# Designing a nanobody against RelE/StbE replicon stabilization toxin

Target sequence: MIWIIVTKDEFERQFRDLTRKDKPLAERLAKAILKLEDNPYLGKPLSYDLSGLWSLRVGKYRIIYEINENEKKVILRAVSHRKKSY

Starting nanobody, numbered sequentially rather than by an antibody scheme: QVQLVESGGGLVQAGGSLRLSCAASGFTISDYSMAWFRRAPGKEREFVAAISGLGGSTYYTDSVKGRFTISRDHAKNTVSLQMNSLRPEDTAVYYCARSDGYVPLRNELSYDYWGQGTRVTVSA

Every structure and effect described here comes from a computed prediction, not a measurement.

## CDR2 and CDR3 along the target's helices and first strand

Q: Is the G55->N variant predicted to bind less or more avidly than the starting design?

A: Less avidly. G55, in the binder's CDR2 loop, only grazes target K23. Asparagine brushes target K23 and E27 without forming a hydrogen bond, so its amide may find no useful partner in this setting. G55 stays.

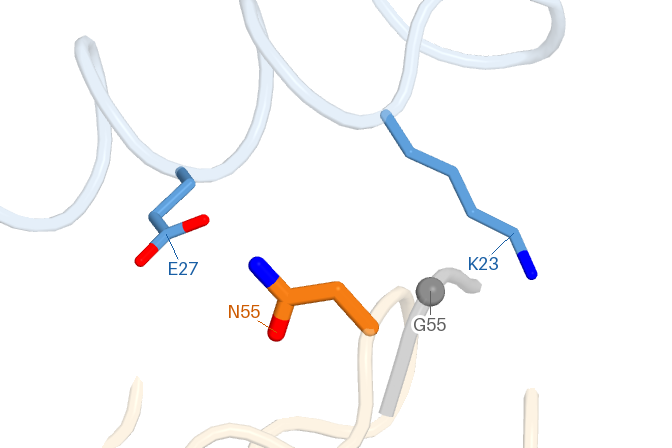
G55->N near target K23 and E27, with the old residue in gray, the new side chain in orange and target residues in blue. Only one of the repeated predictions is pictured each time, with dashes for its possible hydrogen bonds; some don't hold up in repeat predictions, and the text doesn't count them.

Q: How does N107->L alter the way the binder recognises the target?

A: Predicted recognition worsens sharply. N107, in CDR3, hydrogen bonds to the backbone of target I2, rests against W3 and I4, and bonds through its own backbone to E37. The variant cannot be placed reliably on the target and is dropped. Leucine is similar in size but nonpolar, which suggests that filling the space is not enough.

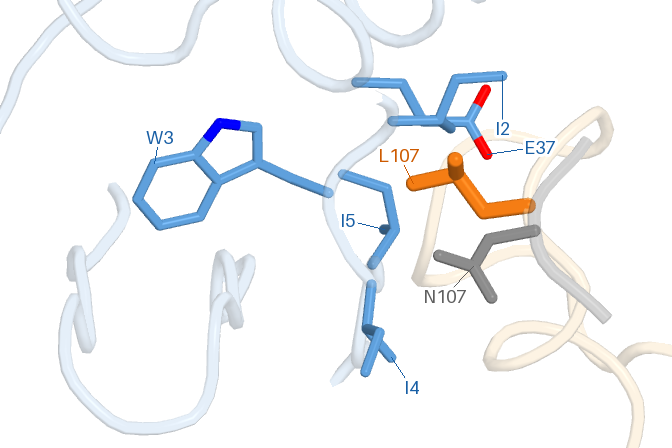
N107->L laid onto the earlier pose, with target I2, W3, I4, I5 and E37.

Q: What is the expected binding outcome of L109->W?

A: Likely comparable to the starting design. Leucine and tryptophan at this CDR3 position both lie against target I4, and the larger ring finds no further partner. There seems to be room for bulk but no reward for it, so L109 stays.

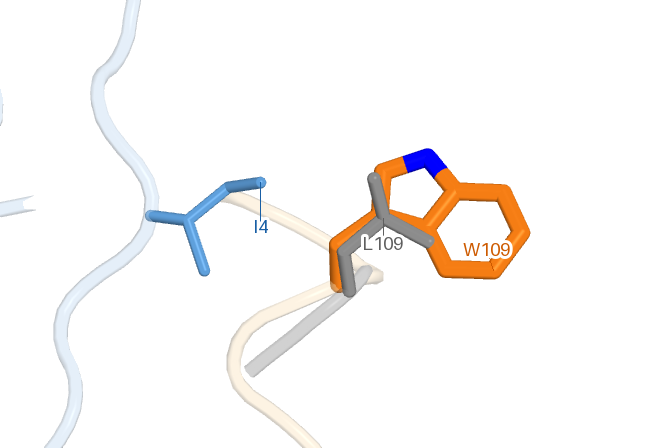
L109->W beside target I4.

Q: Does the variant with Y102->L and R106->E retain less predicted affinity than the starting design?

A: Yes, far less. In CDR3, Y102 lies against target F15 and R16, and its backbone bonds to E12. Binder R106 forms salt bridges with target E37 and D38, hydrogen bonds to L34 and E37, and touches I2. Glutamate would plausibly be repelled by that acidic patch, but the variant has no dependable pose and the edits cannot be judged separately. Neither is kept.

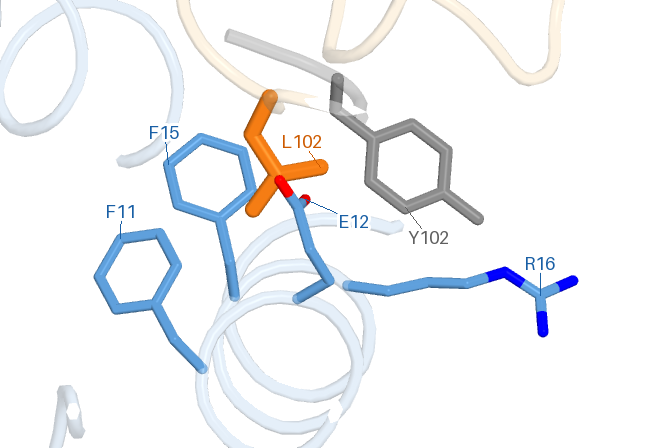
Y102->L laid onto the earlier pose, with target F11, E12, F15 and R16.

Q: Should the R106->S variant bind less or more avidly than the starting design?

A: Less avidly, by prediction. Serine is short and neutral, so it cannot replace arginine's salt bridges to target E37 and D38. Its placement is uncertain, but the result suggests that losing arginine is costly even without adding a negative charge. R106 stays.

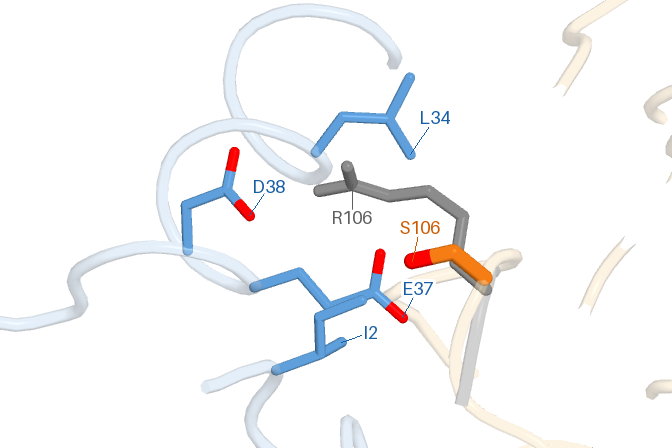
R106->S laid onto the earlier pose, with target I2, L34, E37 and D38.

Q: How does N107->D alter recognition of the target?

A: Modelled recognition worsens greatly, and no trustworthy pose emerges. Aspartate has asparagine's shape, but its charged side chain cannot donate a hydrogen bond. Together with the leucine result, this suggests that the amide matters, probably for bonding to the backbone of target I2. N107 stays.

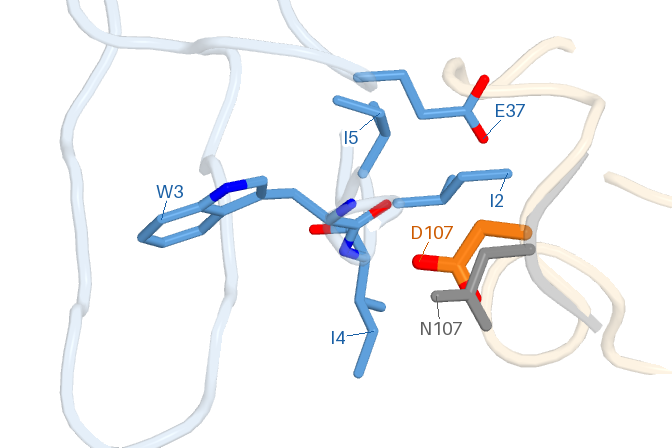
N107->D laid onto the earlier pose, with target I2, W3, I4, I5 and E37.

## CDR2 beside target A26 and E27

Q: What binding outcome is expected from G55->N together with S57->V?

A: Likely much improved over the starting design. Binder S57 hydrogen bonds to target E27, whereas valine settles against A26 and E27, and the new N55 also meets A26. G55->N alone is unfavorable, so the gain presumably comes from valine or from the pairing. This stretch of helix may suit close packing better than an exposed hydrogen bond. The variant becomes the best design so far.

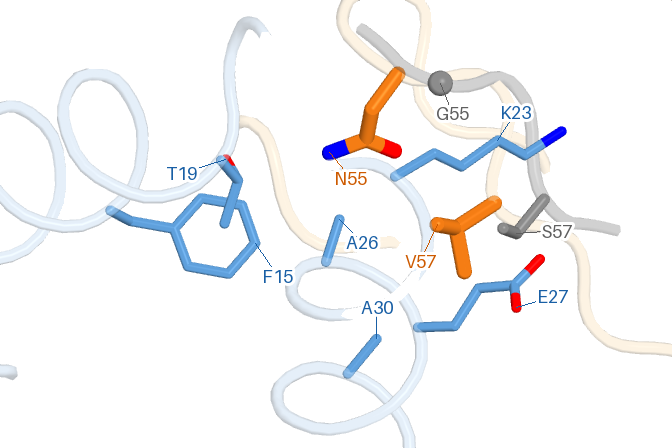
S57->V and G55->N, with target residues including K23, A26 and E27.

Q: Does the variant with N55->G, V57->T and L109->G retain less predicted affinity than the best design so far?

A: Yes, much less. Both CDR2 positions let go of target A26, and G109 hardly reaches target I4. Binder Y102 gains a hydrogen bond to target R16 but loses the one to E12, while binder L54 and R106 lose some packing. Reduced nonpolar contact is a likely cause, though no single edit can be blamed. All are discarded.

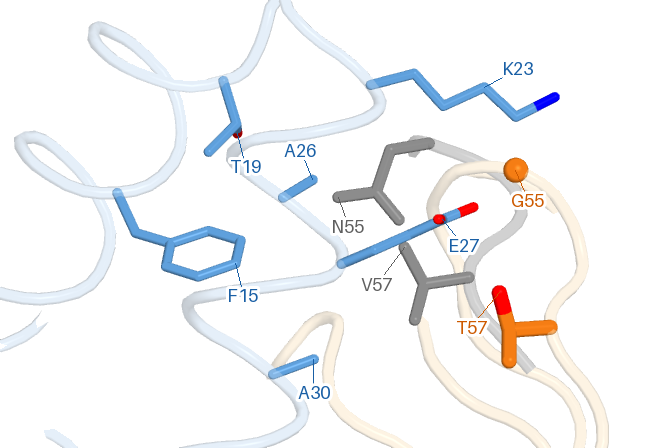
V57->T and N55->G, with target residues including K23, A26 and E27.

## CDR3 between target E12 and E37

Q: Is the R106->Q variant predicted to bind less or more avidly than the best design so far?

A: Far less avidly, and its position on the target is unresolved. Glutamine is fairly long and can hydrogen bond, but it has no charge to pair with target E37 and D38. As with serine, the result points to a need for arginine's charge or reach. R106 stays.

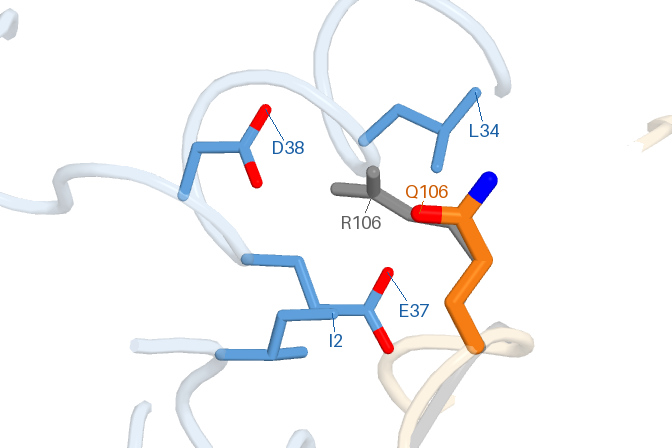
R106->Q laid onto the earlier pose, with target I2, L34, E37 and D38.

Q: How do Y59->V, S99->R and L105->S together alter recognition?

A: Predicted recognition improves. In CDR3, S99 has no lasting partner, while arginine hydrogen bonds to target T7 and the I5 backbone and forms a salt bridge with E12. Binder position 105 trades packing against target I5 and E37 for a hydrogen bond to E37. In CDR2, V59 touches target L34 as tyrosine does.

Elsewhere, binder V103 reaches target F11, and binder N107 loses its backbone bond to target E37. Arginine's new partners are a plausible source of the gain, but this variant does not isolate them. All three edits carry forward.

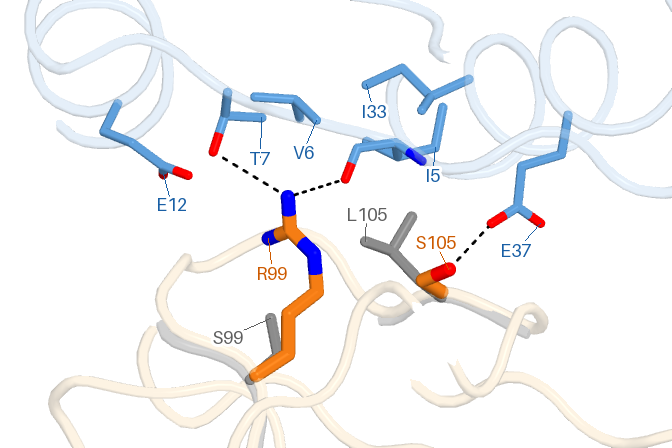
L105->S and S99->R, with target residues including I5, T7, E12 and E37.

Q: What is the expected binding outcome of Y102->I?

A: Likely impaired relative to the best design so far. Isoleucine still touches target E12, F15 and R16, but the backbone hydrogen bond to E12 disappears. Binder V103 also leaves target F11, and binder S110 loses its bond to the target I5 backbone. A branched side chain may seat the loop less well than a flat ring. Y102 stays.

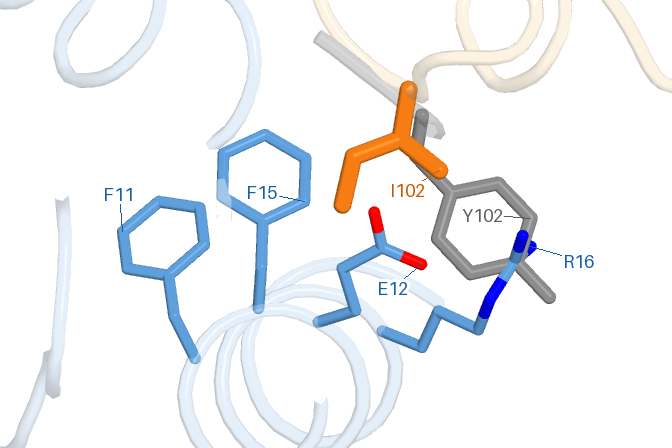
Y102->I beside target F11, E12, F15 and R16.

Q: Does the S105->G variant retain less predicted affinity than the best design so far?

A: No, it holds more. Glycine gives up serine's hydrogen bond and only skims target E37, against which binder R106 now packs. Binder N107 loses packing with target I2 and a bond to the W3 backbone. These contacts do not readily explain the gain; perhaps glycine lets the loop settle more comfortably. G105 is kept.

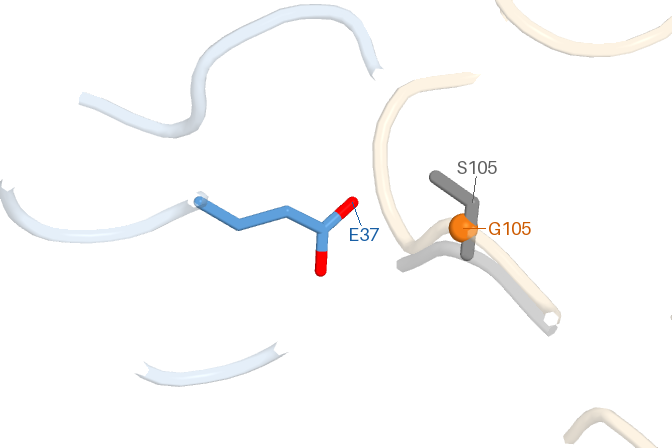
S105->G beside target E37.

Q: With Y102->I, V103->A and S110->N, is the binder expected to bind less or more avidly?

A: Far less avidly than the best design so far. Binder V103 nestles among target F11, F15 and I33, whereas alanine scarcely reaches I33. Binder I102 keeps tyrosine's contacts, and N110 keeps the bond to the target I5 backbone while adding contact with I4. Despite some gains elsewhere, binder R99 loses its bonds to target T7 and E12. An underfilled hydrophobic patch may contribute, though Y102->I is already unfavorable alone. None is kept.

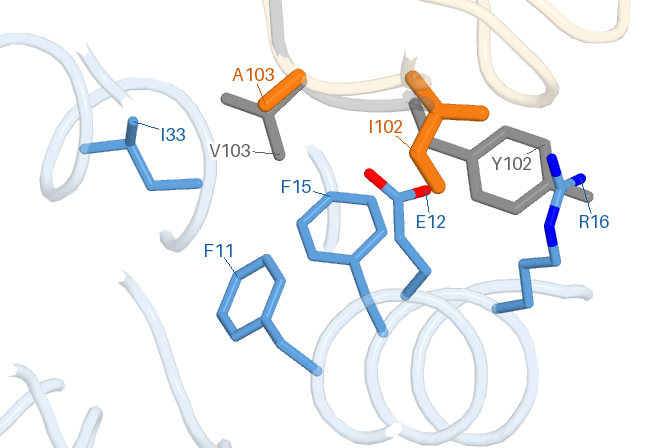
Y102->I and V103->A, with target F11, E12, F15, R16 and I33.

## CDR1

Q: How does I29->V alter the way the binder recognises the target?

A: Computed recognition improves. Neither side chain at this CDR1 position makes a lasting contact with the target. In CDR2, however, L54 now meets target R20, and N55 hydrogen bonds to the side chain and backbone of target T19. Binder R99 loses its bond to the target I5 backbone. The effect seems indirect, perhaps a shift in how the loops pack together. V29 carries forward.

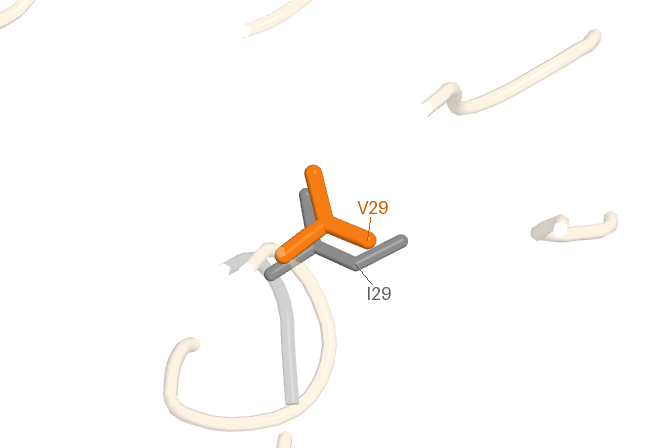
I29->V, with no target residue near enough to be drawn.

## The shared face of CDR2 and CDR3

Q: What binding outcome is expected from V57->I, Y102->R and G105->S?

A: Likely impaired relative to the best design so far. Binder R102 gains a salt bridge to target E12 but sits close to the positive R16, which may offset it. Binder I57 touches target K23 instead of A26, and binder L54 leaves target R20. Serine at 105 contacts target I5 and E37, yet it reverses a favorable edit. Any of these changes could contribute, and the variant is dropped.

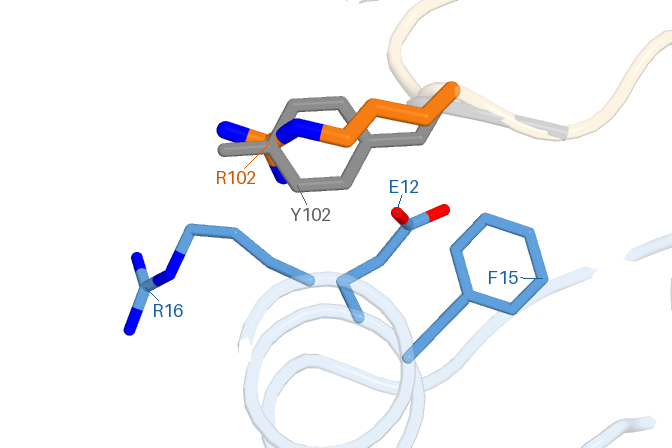
Y102->R beside target E12, F15 and R16.

Q: Does the variant with N55->L, R99->S and V103->I retain less predicted affinity than the best design so far?

A: Yes, far less. Binder L55 still touches target A26 but loses the bonds to T19, and binder S99 no longer reaches target T7 or E12. Binder I103 exchanges target F11 for L34. Binder L54 also loses its packing, and Y102 its backbone bond. The missing polar links probably matter, although each edit's share is unknown. None is kept.

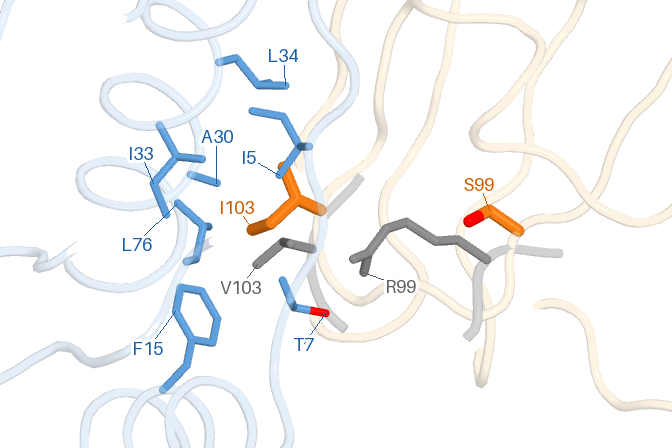
V103->I and R99->S, with target residues including T7, F15, I33 and L34.

Q: Is the G105->H variant predicted to bind less or more avidly than the best design so far?

A: Much less avidly. Histidine adds contact with target I5, and binder V103 gains contact with target E12. Meanwhile, binder R99 and Y102 lose packing against target T7 and E12 respectively, and binder N55 loses its bond to the target T19 backbone. Since glycine also outperforms serine, a side chain here may disturb the loop's fit. G105 stays.

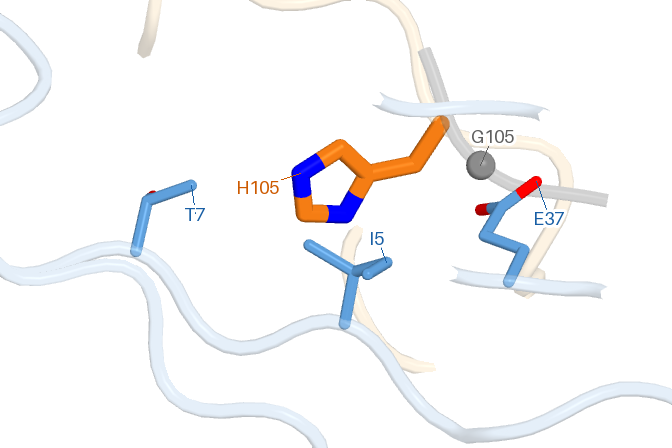
G105->H beside target I5, T7 and E37.

Q: How do L54->V, Y102->F and S110->F together alter recognition?

A: Predicted recognition worsens greatly. The binder's shorter V54 falls away from target R16 and R20, and its F110 leans on target I5 without serine's hydrogen bond. Binder F102 preserves most of tyrosine's contacts, which makes the other edits likelier causes, though that is not established. The variant is set aside.

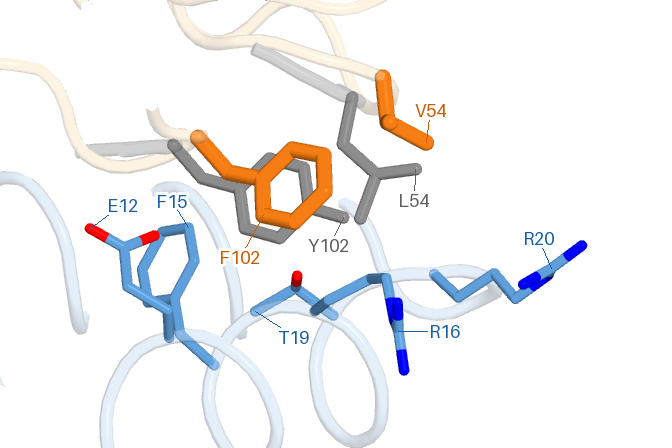
Y102->F and L54->V, with target E12, F15, R16, T19 and R20.

Q: What is the expected binding outcome of R99->N?

A: Likely much impaired relative to the best design so far. Asparagine loses arginine's hydrogen bond and packing with target T7 and its salt bridge to E12. Binder L54 also leaves target R20. This single edit isolates the value of R99, which probably lies in its length and positive charge. R99 stays.

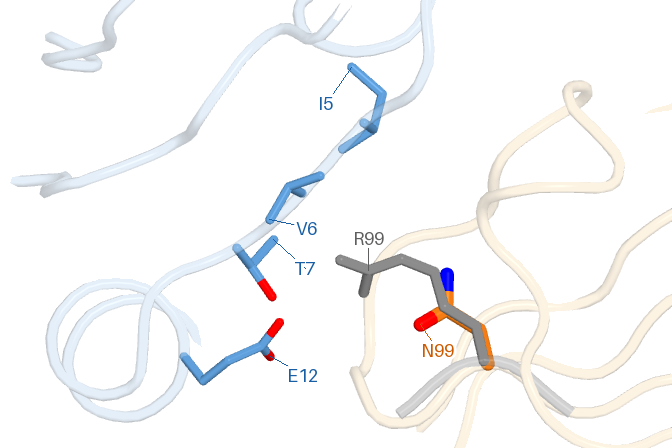
R99->N beside target I5, V6, T7 and E12.

## The whole interface

The best design overall: QVQLVESGGGLVQAGGSLRLSCAASGFTVSDYSMAWFRRAPGKEREFVAAISGLNGVTVYTDSVKGRFTISRDHAKNTVSLQMNSLRPEDTAVYYCARRDGYVPGRNELSYDYWGQGTRVTVSA

It carries I29->V, G55->N, S57->V, Y59->V, S99->R and L105->G. It is predicted to bind far better than the starting design, and its interface is modelled with confidence.

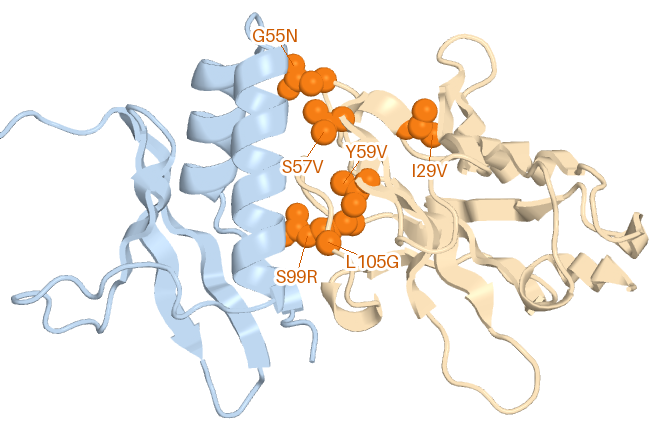
The final complex, with the target in pale blue, the binder in pale orange and side chains that differ from the start as orange spheres.

The predictions favor a CDR3 with arginine at 99, facing target T7 and E12, and at 106, facing target E37 and D38. Between them, an aromatic Y102 and a compact, nonpolar V103 cover the patch around target F15. Binder N107 and S110 offer hydrogen bonds to the target's N-terminal backbone, L109 covers target I4, and glycine is preferred at 105.

In CDR2, the favored combination is L54 against target R16 and R20, N55 bonded to target T19, and V57 against target A26 and E27, though the evidence comes from grouped edits. Valine at binder position 29 appears to help indirectly.

The predictions argue against removing either arginine, replacing the amide at 107, putting isoleucine at 102 or adding bulk at 105. Enlarging position 109 to tryptophan brings no expected benefit.